A tyrosine in a surface loop, between a strand and a helix, marked the site where a nanobody was modelled on shikimate kinase from Bombilactobacillus. Every structure and every effect on binding described here came from computation, not experiment.

Target sequence: MMDIVLTGFMGSGKTTIGPLLAQELRLPFFDLDVQIVQLTGCSIVELFEDGENYFRQKEQEVLQKVIKQPGVLALGGGTPTRPSNRELLRHSGAQIILLEAQIQTIWQRLQQTQVQRPLVQTKDQLVALKKQRQKNYQQVANLCVQTDNYTPQQVVKQIAEQVLILRGSENYRN

Starting nanobody: QVQLVESGGGLVQVGGSLRLSCVVSGSDFSSYNVGWYRQAPGKRREMVADIRDNGLIAYAGSVKGRFTISRDNAKKTSYLQMNNVKPEDTGVYYCRLSGDGDYWGQGTQVTVSS

Predicted structure:
Amino acid sequence: MMDIVLTGFMGSGKTTIGPLLAQELRLPFFDLDVQIVQLTGCSIVELFEDGENYFRQKEQEVLQKVIKQPGVLALGGGTPTRPSNRELLRHSGAQIILLEAQIQTIWQRLQQTQVQRPLVQTKDQLVALKKQRQKNYQQVANLCVQTDNYTPQQVVKQIAEQVLILRGSENYRN
Amino acid sequence: QVQLVESGGGLVQVGGSLRLSCVVSGSDFSSYNVGWYRQAPGKRREMVADIRDNGLIAYAGSVKGRFTISRDNAKKTSYLQMNNVKPEDTGVYYCRLSGDGDYWGQGTQVTVSS
Repeated sequence: MMDIVLTGFMGSGKTTIGPLLAQELRLPFFDLDVQIVQLTGCSIVELFEDGENYFRQKEQEVLQKVIKQPGVLALGGGTPTRPSNRELLRHSGAQIILLEAQIQTIWQRLQQTQVQRPLVQTKDQLVALKKQRQKNYQQVANLCVQTDNYTPQQVVKQIAEQVLILRGSENYRN
Repeated sequence: QVQLVESGGGLVQVGGSLRLSCVVSGSDFSSYNVGWYRQAPGKRREMVADIRDNGLIAYAGSVKGRFTISRDNAKKTSYLQMNNVKPEDTGVYYCRLSGDGDYWGQGTQVTVSS
């Protein structure tokens, strides 16, 4: 079963923090969007051409398979919007970590990373989408980490310490 | 000798507020991370909030938006502001200092009643 799940809005640092955290804990890393592409043979854009509901159905099917693996899994920004995905996550036994940042920080990160997101072209659209999704993240999170103005390494160290304490497990010491 | 003394616990009604304090003596304080933990009867001790020496903050999902951790390095004190408390917040609250050493306070009881 998956050890750790990273959730959070786009630009919150899931794909930066995820690989570093996996390395720190000596666990494999999975990116859900990469897994969807690999298992379906279709790009995310291609899946959305049949509508968001179709994409979310495929996302759920892939999540059901991937969540059974040990490791660190980074979710897509919209993964927790589907109730069935929230139930999967809550019953997985994984430590679900919400990476949070203020809107200004997320906006700056999206501009710096040059990530193309067709649904969010303005800061106002970003604010609206984040507001829509905030409750979904809070419903699944075991741990919430505020990432503003901290390096990825600082964030990883805090998460790793808290995960080891929560598990109380010798398997993750060192 | 490092000592941690929690205070501010007590009885609080559902929806109410309470402020816990952890006063530290015998250390540099500013170089340590500060954590607040709680334990209900028959349950494991769980992390509530953590503030690093660099100011990075983490909360348990169950308290996010309701509790606020802070530190005042000049007073060698950490605070846990508990707002909109729920029955599940009942337990003994412990302060933890971690860094070059790992130290725990004696705990302070918080009881949430309807």

Residues were numbered sequentially along each chain, not by an antibody scheme. The binder's CDR2 met that tyrosine, target Y150, through N54, G55 and L56, while I57, Y59 and framework G61 paired backbone to backbone with target Q146, C144 and N142. Along the helix, binder D50 hydrogen-bonded to target Q158 and Q162, and binder R52 formed a salt bridge with target E161. Each mutant was built from and compared with the reference, the best design up to that point.

## Mutant 1: N54S/D102G

Swapping in N54S/D102G gave a stronger predicted binder. S54 still rested against target Y150, though without the asparagine's backbone hydrogen bond, and position 102 in CDR3 had no steady contact before or after. The gain may have been indirect: framework Y37 now hydrogen-bonded to target Q162 and touched I165, and framework K43 made a backbone hydrogen bond with target R173. Both changes were carried forward.

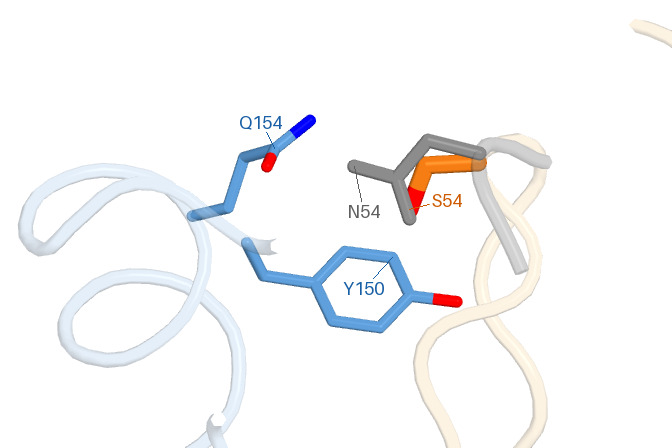
N54S, with the old side chain in gray, the new one in orange and target Y150 and Q154 in blue. The close-ups each come from a single predicted structure, whose polar contacts are dashed; only those that persist from model to model count as bonds in the text.

## Mutant 2: I57S/R96V

With I57S/R96V, computed affinity fell sharply. Binder I57 had only grazed the target strand and Q158, whereas R96 in CDR3 had paired with target E161 and leaned on I165. Valine could not supply that charge or reach, but the mutant could not be placed reliably, so the cause remained open.

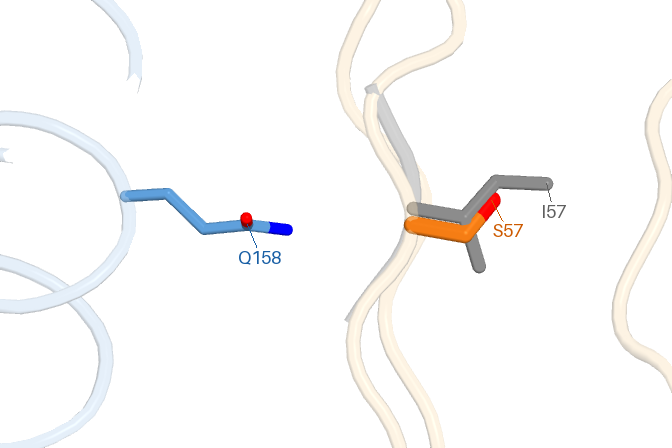
I57S beside target Q158.

## Mutant 3: R52W/A58S

The R52W/A58S mutant was expected to bind far less tightly than the reference. Binder R52 had lain along target Q158 to reach E161, and A58 had nestled against target L143 and Q158. No dependable complex emerged. Losing the salt bridge, putting a hydroxyl in a partly nonpolar spot, or both could have been responsible.

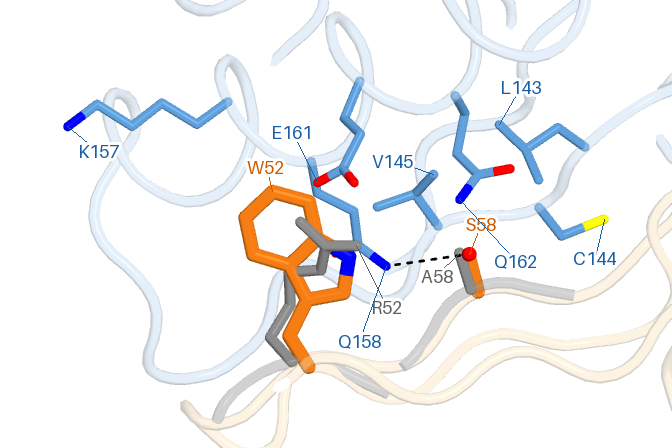
R52W/A58S among target L143, V145, Q158 and E161.

## Mutant 4: R52I/S54M

R52I/S54M greatly weakened predicted binding and left the binder's placement uncertain. Isoleucine could not replace the arginine's charge opposite target E161, and methionine put a longer chain where serine had touched target Y150. The missing charge was a plausible cause, though it was not tested alone.

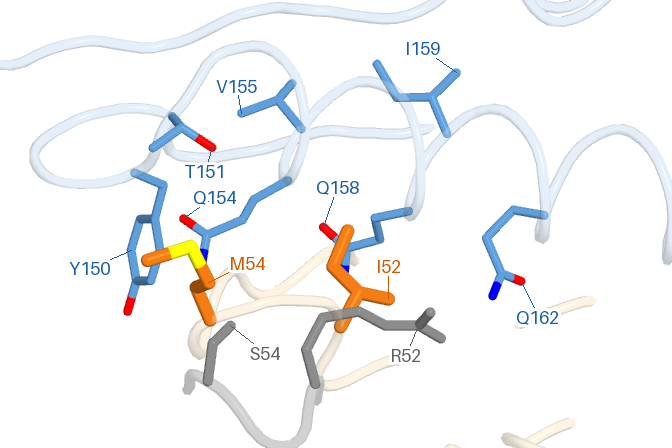
R52I/S54M laid onto the reference pose, near target Y150, Q154 and Q158.

## Mutant 5: Y59L/S98I

The binder was changed by Y59L/S98I, and modelled binding improved. L59 kept the backbone hydrogen bond to target C144, which required no aromatic ring. Position 98 traded a hydrogen bond to target E161 for contact with I165, a nonpolar partner that probably suited isoleucine. Binder D50 settled against target Q158 and no longer sat near the like charge of E161, although binder K43 lost its bond to target R173. This mutant became the reference.

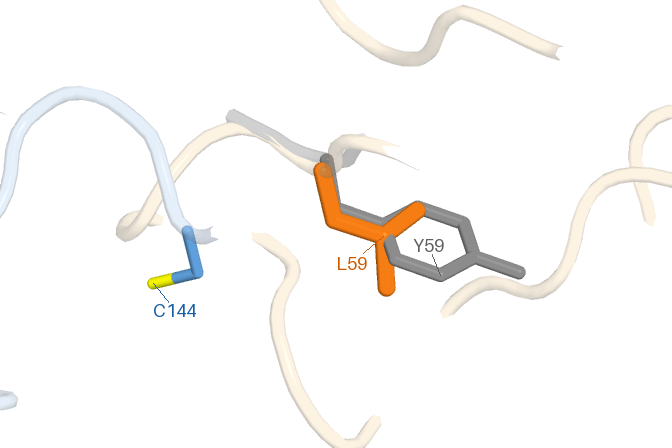
Y59L beside target C144.

## Mutant 6: R52F/L56Y

Against the reference, R52F/L56Y was predicted to make a much poorer binder. Binder L56 had fitted among target Y150, Q154, V155 and Q158, where tyrosine may have been too bulky, and phenylalanine at 52 offered no charge to target E161. Without a trustworthy pose, both explanations remained inferences.

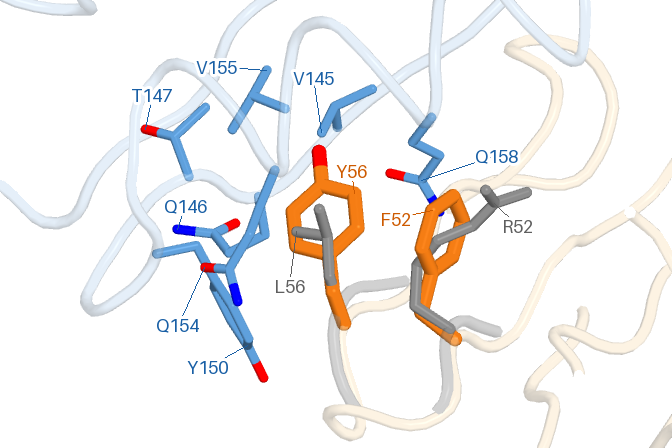
R52F/L56Y laid onto the reference pose, with target V145, Y150, Q154, V155 and Q158.

## Mutant 7: S54E/R96L

Introducing S54E/R96L left the binder with higher predicted affinity. S54 had by then only brushed target Y150 and Q154, and the longer glutamate lay against both. R96 had already lost its salt bridge, and leucine kept its contact with target I165, perhaps more comfortably for being uncharged. Binder G102 gained a backbone pairing with target N171, while framework W104 hydrogen-bonded to the backbone of target Y172 and touched N174. Both changes joined the reference.

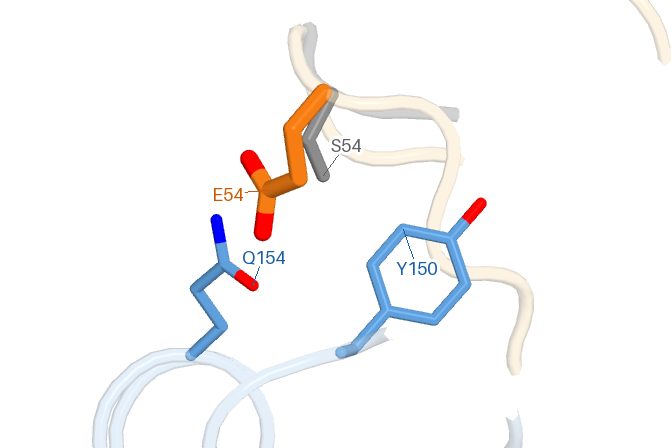
S54E beside target Y150 and Q154.

## Mutant 8: E54G/L56A

When the binder was modified through E54G/L56A, its computed affinity dropped steeply. E54 had covered target Y150 and Q154, and L56 had reached these as well as V145, V155 and Q158. No reliable pose remained, possibly because trimming both side chains emptied too much of this patch.

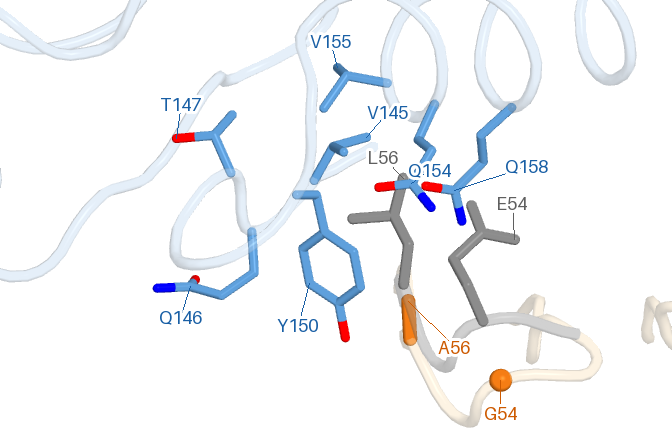
E54G/L56A facing target V145, Y150, Q154, V155 and Q158.

## Mutant 9: N33H/G102A

The N33H/G102A mutant was predicted to hold the target much less tightly. Position 33 in CDR1 only skimmed target E161 with either side chain. A102 lost the backbone pairing with target N171, and binder M47 and D50 lost their packing against target L166 and Q158, respectively. Glycine may have allowed a backbone shape that alanine resisted, though a role for histidine was not excluded.

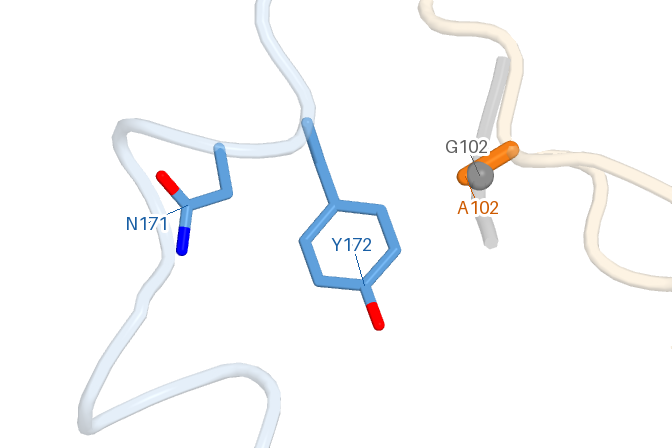
G102A near target N171 and Y172.

## Mutant 10: E54T/A58S

E54T/A58S markedly weakened modelled binding. T54 kept contact with target Y150 but not Q154. S58 touched target L143 and V145 and gained a hydrogen bond to Q158, yet packing was lost between binder M47, D50 and L56 and target L166, Q158 and V145, respectively. The new hydrogen bond apparently did not make up for a looser fit.

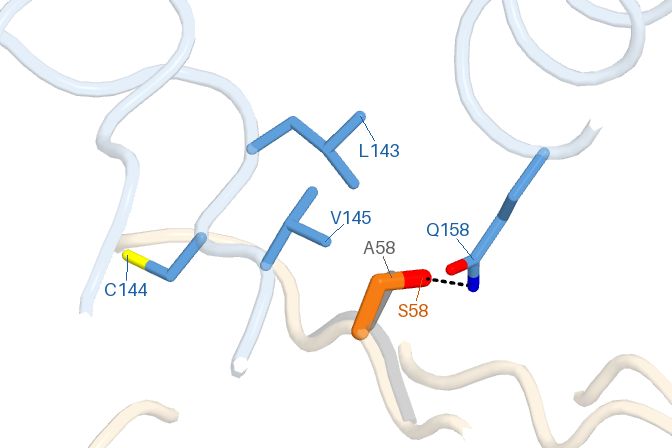
A58S among target L143, C144, V145 and Q158.

## Mutant 11: R52W/I98S

The binder received R52W/I98S, and a large predicted impairment followed. The changes removed both the charge that had paired with target E161 and a nonpolar side chain that had covered I165. Either loss could have loosened the hold on the helix, but the complex was too uncertain to tell.

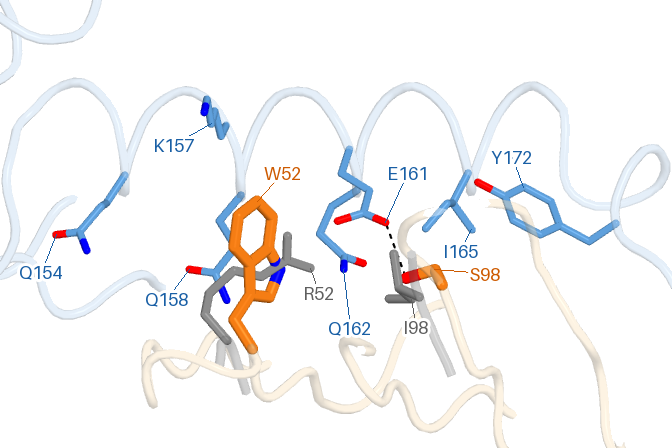
R52W/I98S with target Q158, E161, I165 and Y172.

## Mutant 12: A58Y/L96I

Compared with the reference, A58Y/L96I made a far poorer predicted binder. Y58 left target L143 for Y150 and the backbone of Q154, while I96 touched target I165 and Y172. The whole binder shifted, perhaps to make room for the ring. Despite some new contacts, binder Y37 lost its bond to target Q162, M47 came away from target L143 and L166, and D50 approached the like charge of target E161.

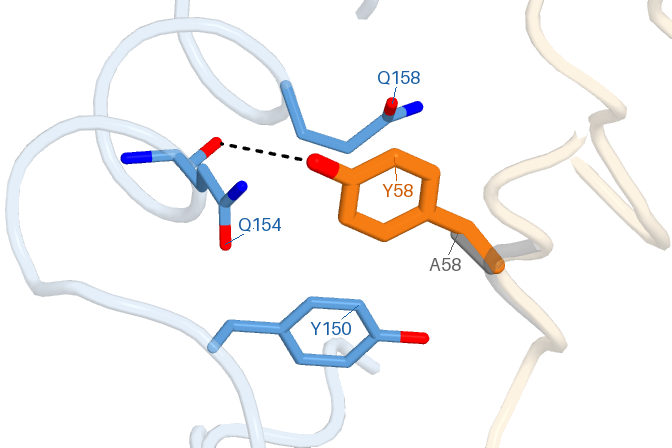
A58Y near target Y150, Q154 and Q158, with the old binder laid onto the new pose.

## Mutant 13: L56Y/G102M

Swapping in L56Y/G102M left a much weaker predicted binder, with no settled placement. Tyrosine may have crowded the space that leucine had filled between target V145, Y150 and the helix. Methionine, with less backbone freedom than glycine, may have upset the pairing with target N171.

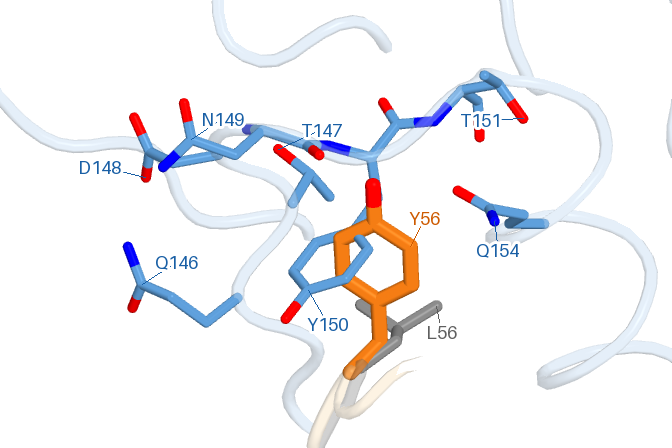
L56Y laid onto the reference pose, near target Q146, Y150 and Q154.

## Mutant 14: G55V/L96F

With G55V/L96F, modelled affinity fell a long way. Binder G55 had made a backbone hydrogen bond with target Y150, and L96 had rested on target I165. Branched valine could have strained the CDR2 turn, or phenylalanine could have been too large, but no credible pose distinguished these ideas.

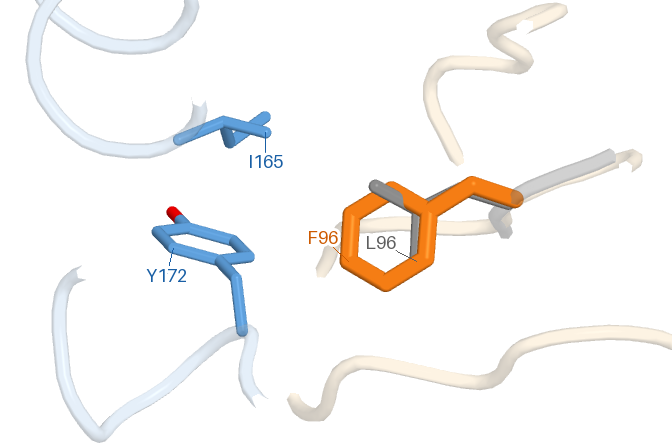
L96F laid onto the reference pose, beside target I165 and Y172.

## Mutant 15: E54S/L59Y

The E54S/L59Y mutant, which restored two earlier residues, was expected to bind less tightly than the reference. Y59 kept the backbone bond to target C144, but S54 scarcely reached target Y150 and Q154, and binder L56 lost contact with target V145. The contacts pointed toward position 54 without isolating it.

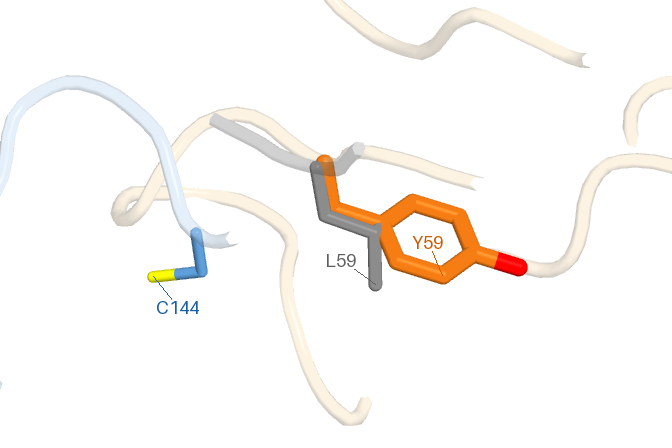
L59Y beside target C144.

## Mutant 16: E54N/L56W

E54N/L56W severely weakened predicted binding. W56 touched the same target residues as leucine and added a hydrogen bond to the backbone of target Q146. However, N54 only grazed target Y150, binder D50 lost its bond and packing with target Q158, and binder M47 left target Q162. Fitting the large ring may have cost more along the helix than new contacts returned.

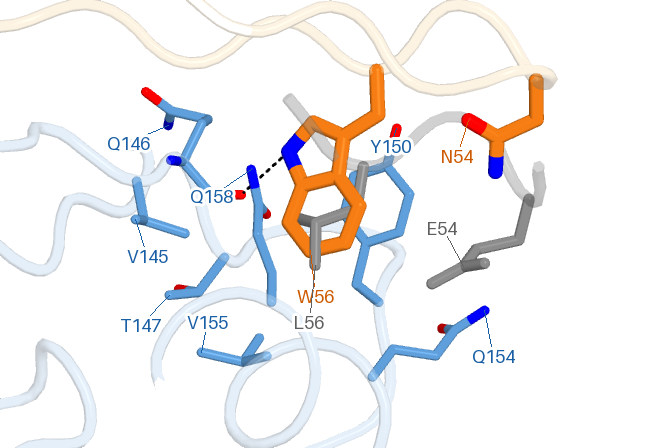
E54N/L56W among target V145, Q146, Y150, Q154 and Q158.

## What the predictions favored

The best design was mutant 7, which carried N54E/Y59L/R96L/S98I/D102G and was predicted to bind far better than the starting nanobody.

Final sequence: QVQLVESGGGLVQVGGSLRLSCVVSGSDFSSYNVGWYRQAPGKRREMVADIRDEGLIALAGSVKGRFTISRDNAKKTSYLQMNNVKPEDTGVYYCLLIGDGGYWGQGTQVTVSS

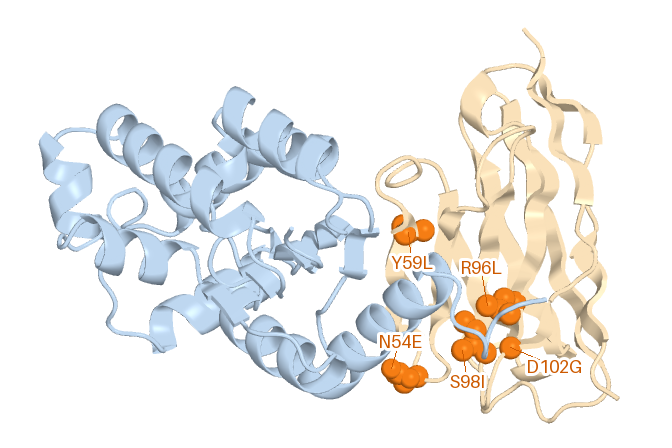
The final complex, with the target in pale blue, the binder in pale orange and side chains that differ from the start as orange spheres.

The predictions favored a binder whose CDR2 paired with the target strand and fitted closely against the helix. That meant aspartate at 50 for target Q158 and Q162, arginine at 52 for target E161, glutamate at 54 to reach target Y150 and Q154, a medium-sized leucine at 56 and a small alanine at 58. Positions 57 and 59 bound through their backbones. In CDR3, aliphatic L96 and I98 suited target I165, and glycine at 102 accompanied pairing with target N171. Framework Y37, M47, K64 and W104 extended the interface.

The predictions disfavored mutants that replaced binder R52, resized L56, enlarged A58, gave G55 or G102 a side chain, or put a beta-branched or aromatic residue at 96. Because changes came in pairs, each of these preferences remained an inference. Overall, the site appeared to reward added packing when the existing fit along its helix was preserved.